A binder at this site on a bacterial YybH family protein had to accommodate mixed chemistry: aromatic rings, prolines and small aliphatic groups lay among charged and polar side chains, which are costly to bury without a partner.

Target sequence: MTKRDDETAIRAVFETLSAAFRERDAVRIARQYAPDALIYDLAPPLGHVGMDTKSLEAWLATWQGPIEHTIRDLRISTDGDLALAHSLVHVGATTKQGERAEWWMRATAGLRRANGGWKIVHEHTSVPFHMDGSFRAATDLEP

Starting minibinder, 89 residues: MSLLELVEAFIETAEILREGYGDRDEYLKEMFDRLLELLKKIKDNLNNKEAFKEFLEAFEEMNGYAYGADFFPAGAVLYKKLKEKIENQ

Backbone model:
Amino acid sequence: MTKRDDETAIRAVFETLSAAFRERDAVRIARQYAPDALIYDLAPPLGHVGMDTKSLEAWLATWQGPIEHTIRDLRISTDGDLALAHSLVHVGATTKQGERAEWWMRATAGLRRANGGWKIVHEHTSVPFHMDGSFRAATDLEP
Amino acid sequence: MSLLELVEAFIETAEILREGYGDRDEYLKEMFDRLLELLKKIKDNLNNKEAFKEFLEAFEEMNGYAYGADFFPAGAVLYKKLKEKIENQ
């Protein structure tokens, strides 16, 4: 396996994630993660293990239409069966009540080669917060 | 949407989110329980300004815990409408 082949396979993981978000397909999203993946998500708690399809399905059910999920500046480094990927991700969607939400976040992922291809074993997403005393999430930033 | 329709819609959404997230984080579950209690009071009396104020505070606390209102957009229209009703006395 070449580094170029590995990079192509890892890019396909992220392309699949974006397509699965657009389709609101929780099972397909979860399938990109190892069952014991360590997830540092935007919402509390500080971390959890595994991509829980029950909570993901609940979150997906609050939206209508496609969930926009666009990855920019994806950079991939591989070393054997391990990889590091980092990017900026745009998420945008409309709630069933008609509320529009969108934001940019930073994403860092560790991946491991497994029998079914590359799987995410760690994911860290974050948004900066405003340091003006409010400490509100800075969801107004753009690349 | 009318105020009643917004309240009813957010009750449904909050119940879904509580069920989905409740196993993940007990504090977040308790915050949704409080929001649902207040939403039911508001549904029963759409002029209950005390319940409006309590809801605004509980909503702000939940959104601050979950990285601010902009990350948890469900209910933002209701929040703004209730805030307007308190401010336009």
């Amino acid at each position: 396996m070449t580094k170029r082949d590995d990079e192509t396979a890892i890019r396909a993981v992220f392309e699949t994630l974006s397509a699965a978000f657009r389709e609101r397909d929780a099972v397909r999203i979860a399938r990109q993660y190892a069952p014991d993946a360590l997830i540092y998500d935007l919402a509390p708690p500080l971390g959890h293990v595994g991509m829980d399809t029950k909570s993901l399905e609940a979150w997906l059910a609050t939206w209508q239409g496609p969930i926009e999920h666009t990855i920019r500046d994806l950079r991939i480094s591989t070393d054997g069966d391990l990889a590091l990927a980092h990017s900026l991700v745009h998420v945008g969607a409309t709630t069933k009540q008609g509320e529009r939400a969108e934001w940019w976040m930073r994403a860092t992922a560790g991946l491991r080669r497994a029998n079914g291809g590359w799987k995410i074993v760690h994911e860290h997403t974050s948004v900066p917060f405003h340091m003006d005393g409010s400490f509100r999430a800075a969801t107004d930033l753009e690349p | 949407m009318s105020l009643l329709e917004l309240v009813e819609a957010f009750i449904e959404t909050a119940e879904i989110l509580r069920e989905g997230y409740g196993d993940r984080d007990e504090y977040l579950k308790e915050m949704f329980d409080r929001l649902l209690e207040l939403l039911k009071k508001i549904k029963d009396n759409l002029n209950n300004k005390e319940a409006f104020k309590e809801f605004l505070e509980a909503f702000e606390e939940m959104n601050g815990y979950a990285y601010g209102a902009d990350f948890f957009p469900a209910g933002a229209v209701l929040y703004k409408k209730l805030k307007e009703k308190i401010e336009n006395q």

All structures and binding changes came from a computational model that assessed predicted interfaces, and none was measured. Each design introduced replacements into the incumbent, the best binder so far, and these were carried forward only where stated.

## Design 1

Phenylalanine 71 to leucine and valine 77 to phenylalanine altered a loop and helix 4 of the starting binder, which had no reliable placement on the target. The predicted hold was neither tighter nor looser. Placement remained uncertain, leaving no contacts to interpret.

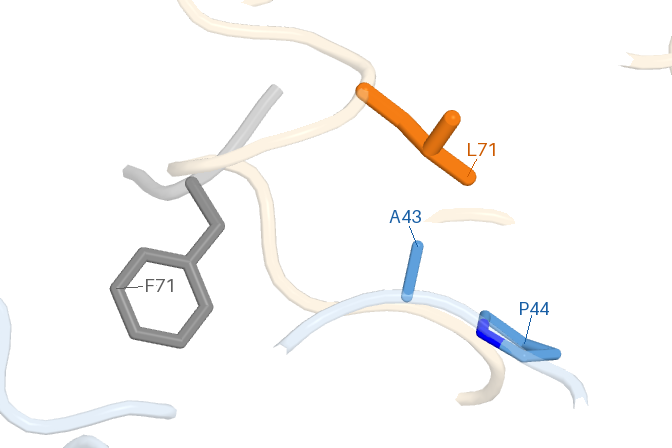
Phenylalanine 71 (gray, old binder overlaid on the new pose) to leucine (orange), near target Ala43 and Pro44 (blue). Only one of the repeated predictions is pictured each time, with dashes for its possible hydrogen bonds; a bond that most other predictions lack is treated as absent in the text.

## Design 2

Leucine 78 to tyrosine changed a helix 4 residue with no assignable contacts. The variant was predicted to perform far better than the incumbent and succeeded it. Tyr78 lay against target Thr95 and Gln97 and hydrogen-bonded to the latter, suggesting that a ring with a polar tip anchored the binder at this polar patch.

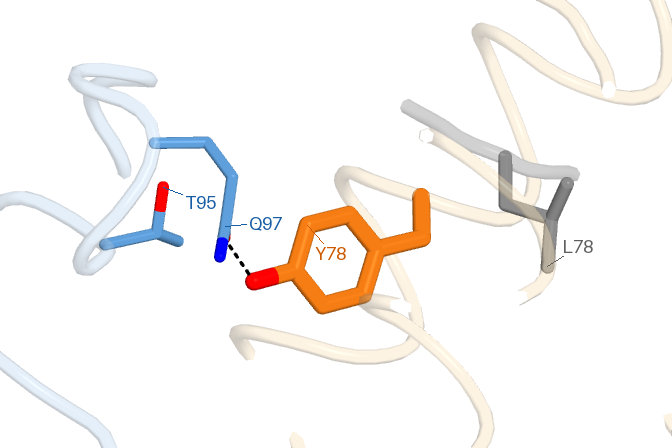
Leucine 78 to tyrosine beside target Thr95 and Gln97, with the old binder overlaid on the new pose.

## Design 3

Aspartate 25 to methionine and tyrosine 67 to methionine changed loop residues resting on target Pro44, while tyrosine 65 to tryptophan changed a helix 3 residue grazing target Phe129 and Phe135. Together they lowered predicted binding sharply. Met25 made only marginal contact, Trp65 kept none, and Met67 moved to target Thr139. Binder Arg24 left target Pro44 and Pro45, and binder Asp23 lost its salt bridge to target Lys54. Disrupted packing around the prolines probably contributed.

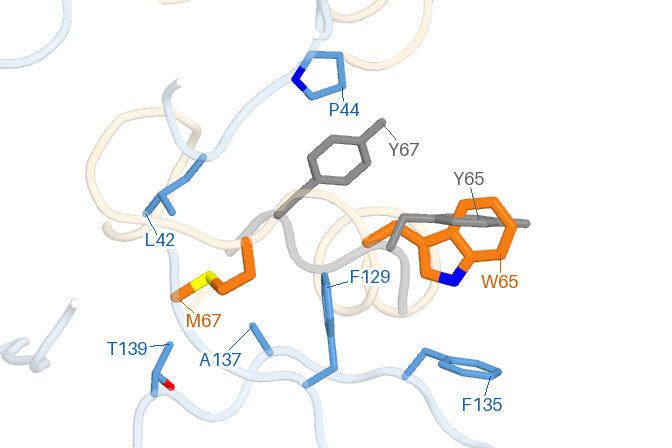
Tyrosine 67 to methionine and tyrosine 65 to tryptophan, with target Pro44, Phe129, Phe135 and Thr139.

## Design 4

When phenylalanine 71 to aspartate removed a ring from target Ala43, modelled binding went down steeply. Asp71 only brushed target Ala43 and Trp59, and despite gains elsewhere, binder Arg24 lost target Asp41, Pro44 and Pro45. A short carboxylate apparently suited this nonpolar patch poorly.

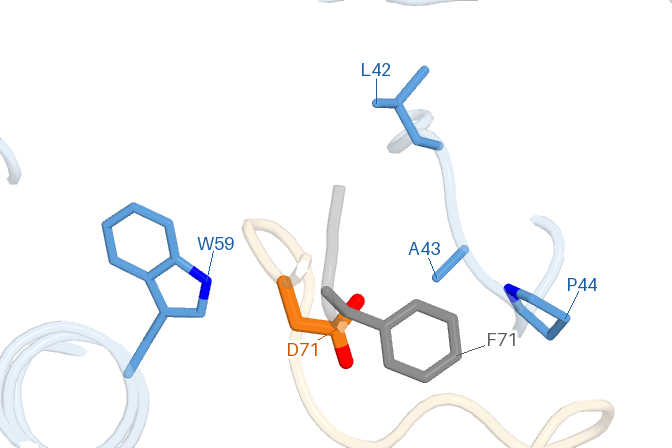
Phenylalanine 71 to aspartate, with target Ala43 and Trp59.

## Design 5

Glutamate 12 to leucine changed a helix 1 residue skimming target Lys96 and Gln97, and valine 77 to threonine changed one lying against target Glu99 and Ala101. The predicted hold was much looser. Leu12 had no lasting contact, while Thr77 exchanged target Ala101 for Thr95. Lost charge, altered packing or both could have been responsible.

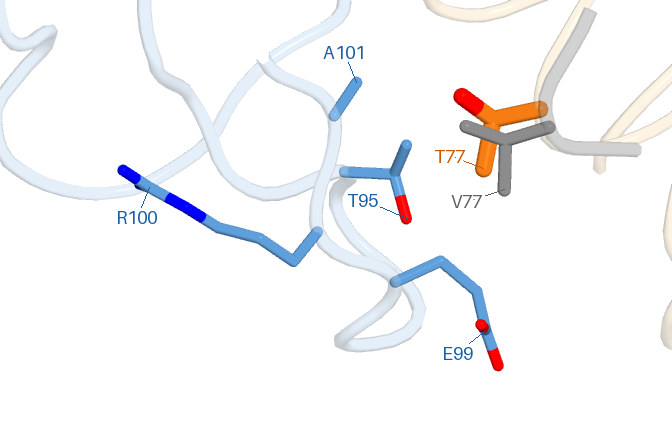
Valine 77 to threonine, with target Thr95, Glu99 and Ala101.

## Design 6

Glutamate 12 to isoleucine, made alone, removed the same acid near target Lys96 and Gln97. The variant was predicted to perform worse than the incumbent. Ile12 found no stable partner, suggesting that glutamate had supplied useful attraction to the lysine despite little direct contact.

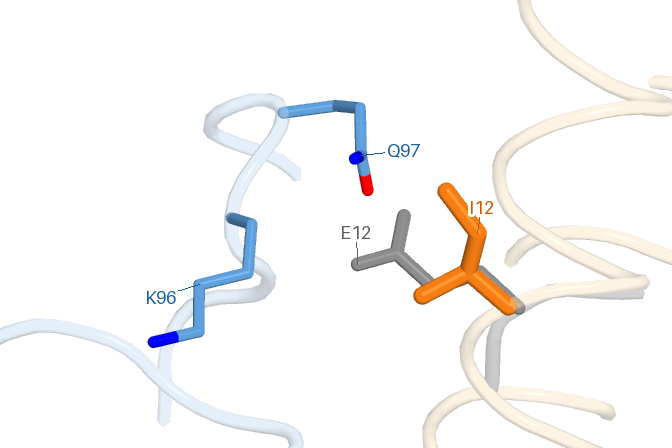
Glutamate 12 to isoleucine, with target Lys96 and Gln97.

## Design 7

Leucine 28 to alanine (helix 2), asparagine 63 to tryptophan (helix 3) and alanine 69 to tyrosine (loop) came together. Leu28 had touched target Pro44, Asn63 had no consistent partner, and Ala69 had met target Thr139 and formed a backbone hydrogen bond to target Trp103. The combination greatly lowered computed binding. No reliable placement remained, possibly through lost packing at position 28 or crowding at 69.

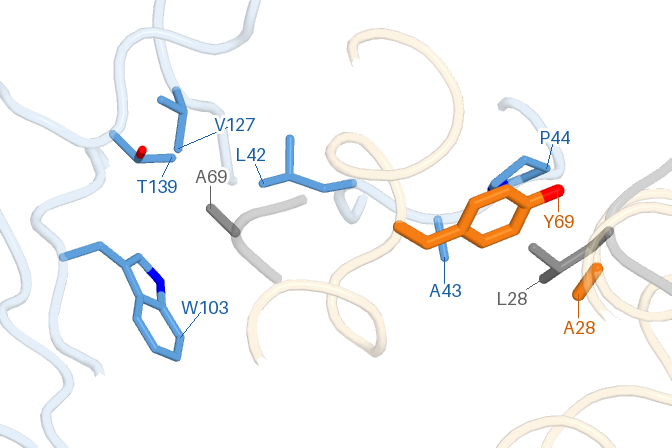
Alanine 69 to tyrosine and leucine 28 to alanine, overlaid on the earlier pose near target Pro44, Trp103 and Thr139.

## Design 8

Arginine 24 to isoleucine removed a helix 1 side chain that formed salt bridges with target Asp41 and Asp52, hydrogen-bonded to Ser55 and lay against Pro44, Pro45 and His48. Predicted binding went down sharply. The binder could no longer be placed with confidence, presumably because isoleucine lacked the reach and charge to sustain that network.

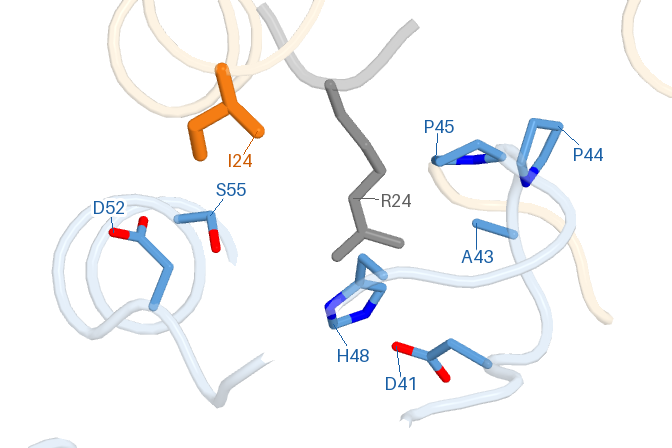
Arginine 24 to isoleucine, with target Asp41, Pro45, Asp52 and Ser55.

## Design 9

The replacements were asparagine 63 to valine, tyrosine 67 to aspartate and proline 73 to alanine. Asn63 had lacked a partner, Tyr67 had touched target Pro44, and Pro73, in helix 4, had met target Trp63 and Trp103. The predicted hold was tighter, and this design became the incumbent.

Val63 stayed unengaged, Asp67 met target Leu42, and Ala73 fitted against target Trp59, Thr62 and Trp63. Binder Ala74 gained a backbone hydrogen bond to target Thr62, and binder Glu12 a salt bridge to target Lys96. Helix 4 may have seated better, although no replacement was isolated.

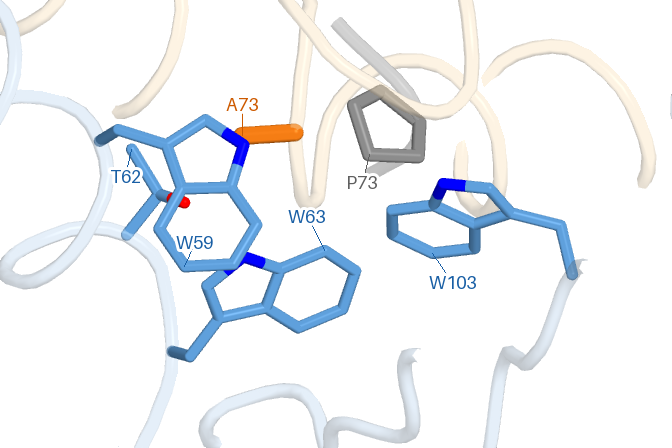
Proline 73 to alanine, with target Trp59, Thr62, Trp63 and Trp103.

## Design 10

Aspartate 70 to proline accompanied phenylalanine 71 to aspartate. Loop residue Asp70 had contacted target Leu42 and Trp103, with a backbone hydrogen bond to Trp59, while binder Phe71 had covered target Ala43. The variant was predicted to perform worse than the incumbent. Pro70 kept the hydrogen bond but lost target Trp103, and binder Asp71 sat near target Asp41, probably incurring repulsion.

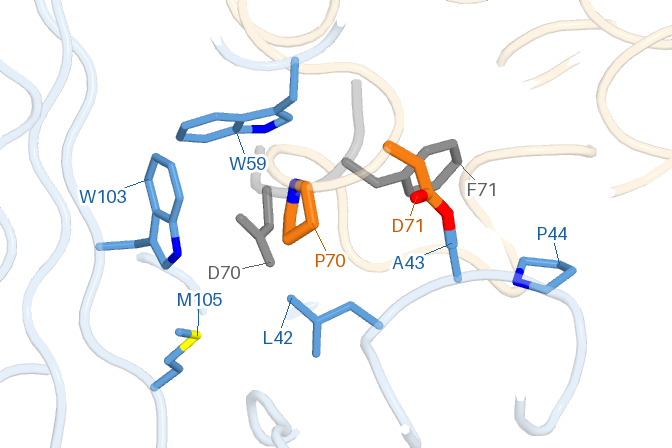
Aspartate 70 to proline and phenylalanine 71 to aspartate, with target Leu42, Ala43, Trp59 and Trp103.

## Design 11

Tyrosine 65 to glycine, removing light contact with target Phe129 and Phe135, joined aspartate 70 to proline and phenylalanine 71 to aspartate. Here the set lowered modelled binding. Gly65 made no stable contact, and Pro70 met target Leu42 and Thr139. Binder Asp71 hydrogen-bonded to target Trp59, apparently too little to offset losses that included the bridge from binder Arg24 to target Asp41.

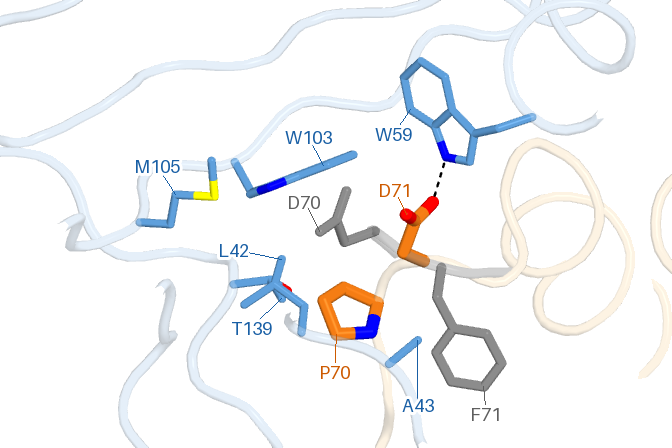
Aspartate 70 to proline and phenylalanine 71 to aspartate, with target Leu42, Trp59 and Thr139.

## Design 12

Isoleucine 16 to phenylalanine (helix 1), aspartate 67 to leucine and phenylalanine 71 to valine changed residues touching target Ala58, Leu42 and Ala43, respectively. With these applied, expected binding went far down. No dependable pose emerged, so contacts could not identify the cause.

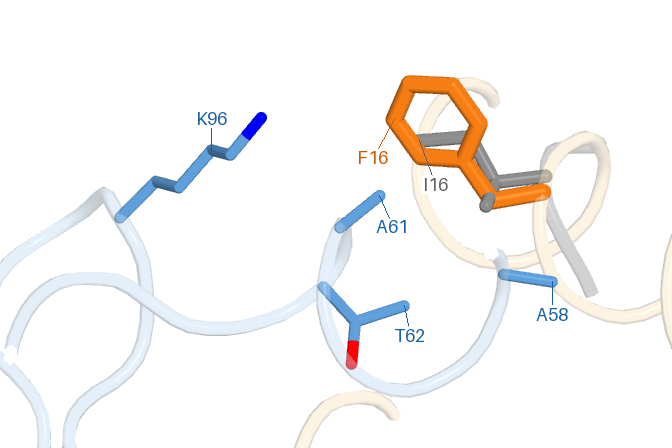
Isoleucine 16 to phenylalanine, with target Ala58, Ala61 and Thr62.

## Design 13

Alanine 69 to glycine removed a methyl beside target Trp103 and Thr139, and phenylalanine 71 to aspartate removed the ring on target Ala43. The predicted hold was much looser. Gly69 disengaged, Asp71 made only glancing contact, and the binder shifted, separating its Arg24 from target Asp41. The loop's nonpolar groups had probably helped to orient the binder.

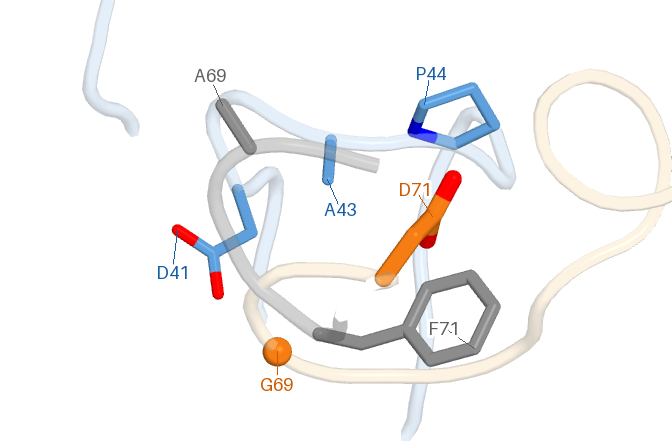
Phenylalanine 71 to aspartate and alanine 69 to glycine near target Asp41, Ala43 and Pro44, with the old binder overlaid on the new pose.

## Design 14

Alanine 69 to proline, made alone, changed the same contact with target Trp103 and Thr139. The variant was predicted to perform far worse than the incumbent. Pro69 reached target Trp63, Ala101 and Trp103, but binder Tyr21, Arg24 and Asp25 lost target Ala43, Pro44 and Pro45, respectively. A constrained loop may have pulled these residues out of register.

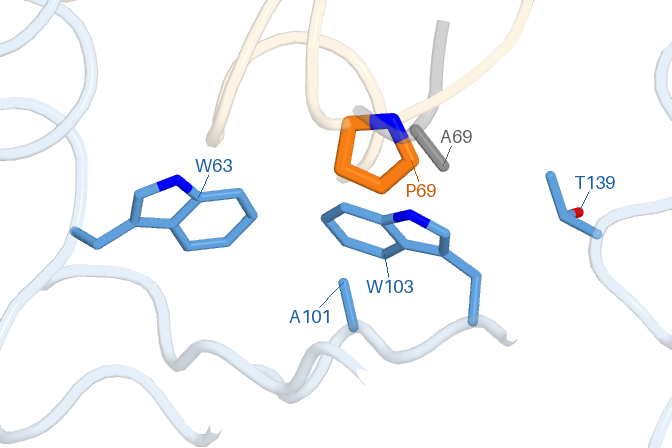
Alanine 69 to proline, with target Trp63, Ala101, Trp103 and Thr139.

## Design 15

Leucine 28 to isoleucine, aspartate 67 to tyrosine and tyrosine 78 to leucine altered contacts with target Pro44, Leu42 and the Thr95/Gln97 patch, respectively. Here the replacements greatly lowered predicted binding. Placement became uncertain, as in the earlier Leu78 binders, making the loss of Tyr78 a plausible but unproven cause.

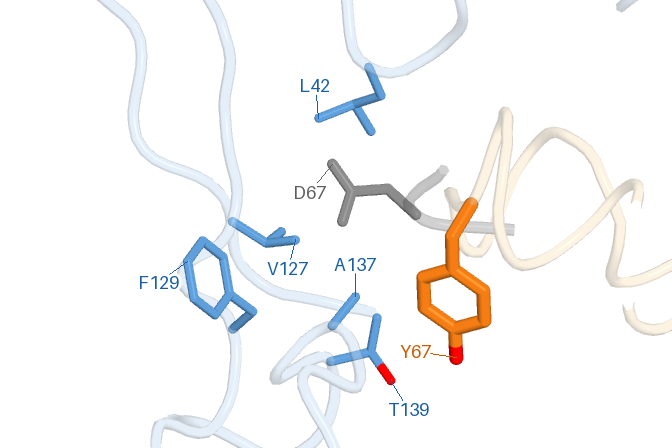
Aspartate 67 to tyrosine, with target Leu42, Phe129 and Thr139.

## Design 16

Glycine 20 to leucine added a side chain where helix 1 grazed target Lys54, Ser55 and Ala58. Computed binding went down steeply. No trustworthy pose remained, suggesting that the closely approaching helices left no room for leucine.

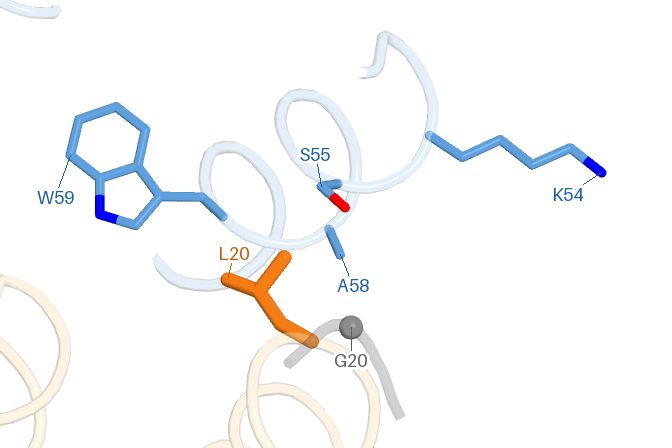
Glycine 20 to leucine, with target Lys54, Ser55 and Ala58.

## Design 17

Tyrosine 65 to tryptophan enlarged the ring skimming target Phe129 and Phe135, and aspartate 70 to tyrosine changed the residue engaging target Leu42, Trp59 and Trp103. The predicted hold was looser. Trp65 remained peripheral, while Tyr70 met target Trp103 and Thr139 but gave up Leu42 and the backbone hydrogen bond to Trp59, perhaps because its bulk displaced the loop.

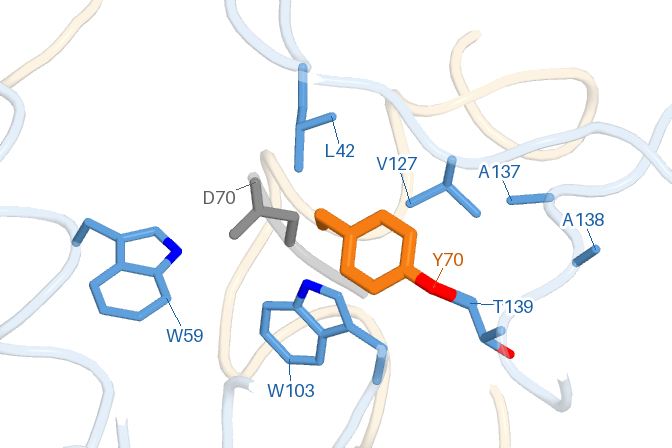
Aspartate 70 to tyrosine, with target Leu42, Trp59, Trp103 and Thr139.

## Design 18

Leucine 28 to isoleucine and phenylalanine 71 to tryptophan changed residues resting on target Pro44 and Ala43, respectively. The variant was predicted to perform better than the incumbent and succeeded it. Ile28 retained its contact, while Trp71 spanned target Leu42, Ala43 and Pro44 and hydrogen-bonded to the Leu42 backbone. The indole's broader face and NH donor plausibly outweighed helix 4 contacts lost at target Trp59 and Thr62, although neither replacement was tested alone.

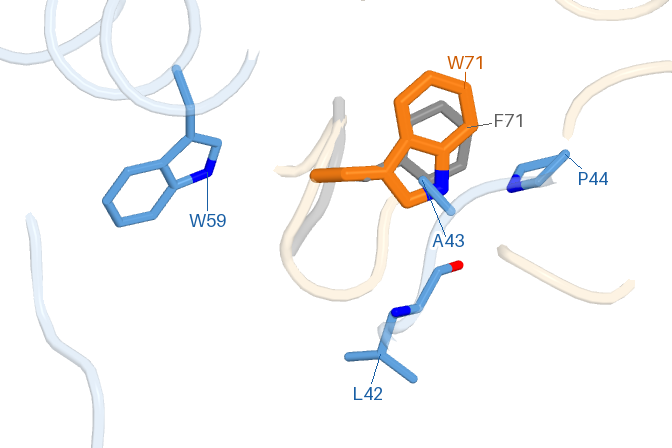
Phenylalanine 71 to tryptophan, with target Leu42, Ala43 and Pro44.

## Final design and site preferences

Design 18 was the best overall, with far better predicted binding than the start and a confidently modelled interface. It carried Ile28, Val63, Asp67, Trp71, Ala73 and Tyr78.

Final sequence: MSLLELVEAFIETAEILREGYGDRDEYIKEMFDRLLELLKKIKDNLNNKEAFKEFLEAFEEMVGYADGADWFAAGAVYYKKLKEKIENQ

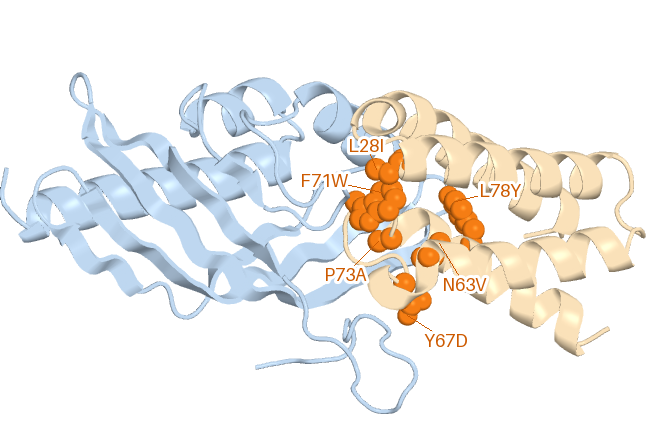
The final complex, with the target pale blue, the binder pale orange and side chains differing from the start as orange spheres.

The predictions favored aromatic side chains able to form hydrogen bonds: tyrosine at binder position 78 for target Thr95 and Gln97, and tryptophan at 71, alongside isoleucine at 28, for target Leu42 to Pro44. They also favored complementary charge, especially arginine at 24 for target Asp41 and Asp52, and glutamate at 12 for target Lys96. In the final model, binder Asp23, Asp67 and Lys81 also paired with target Lys54, Arg136 and Glu99, respectively.

Close approaches were best served by compact binder residues, namely Gly20, Ala69 and, on evidence from combined replacements, Asp70 and Ala73. The predictions argued against bulk at 20, proline at 69, aspartate at 71 and aliphatic substitutes for the charges at 12 and 24.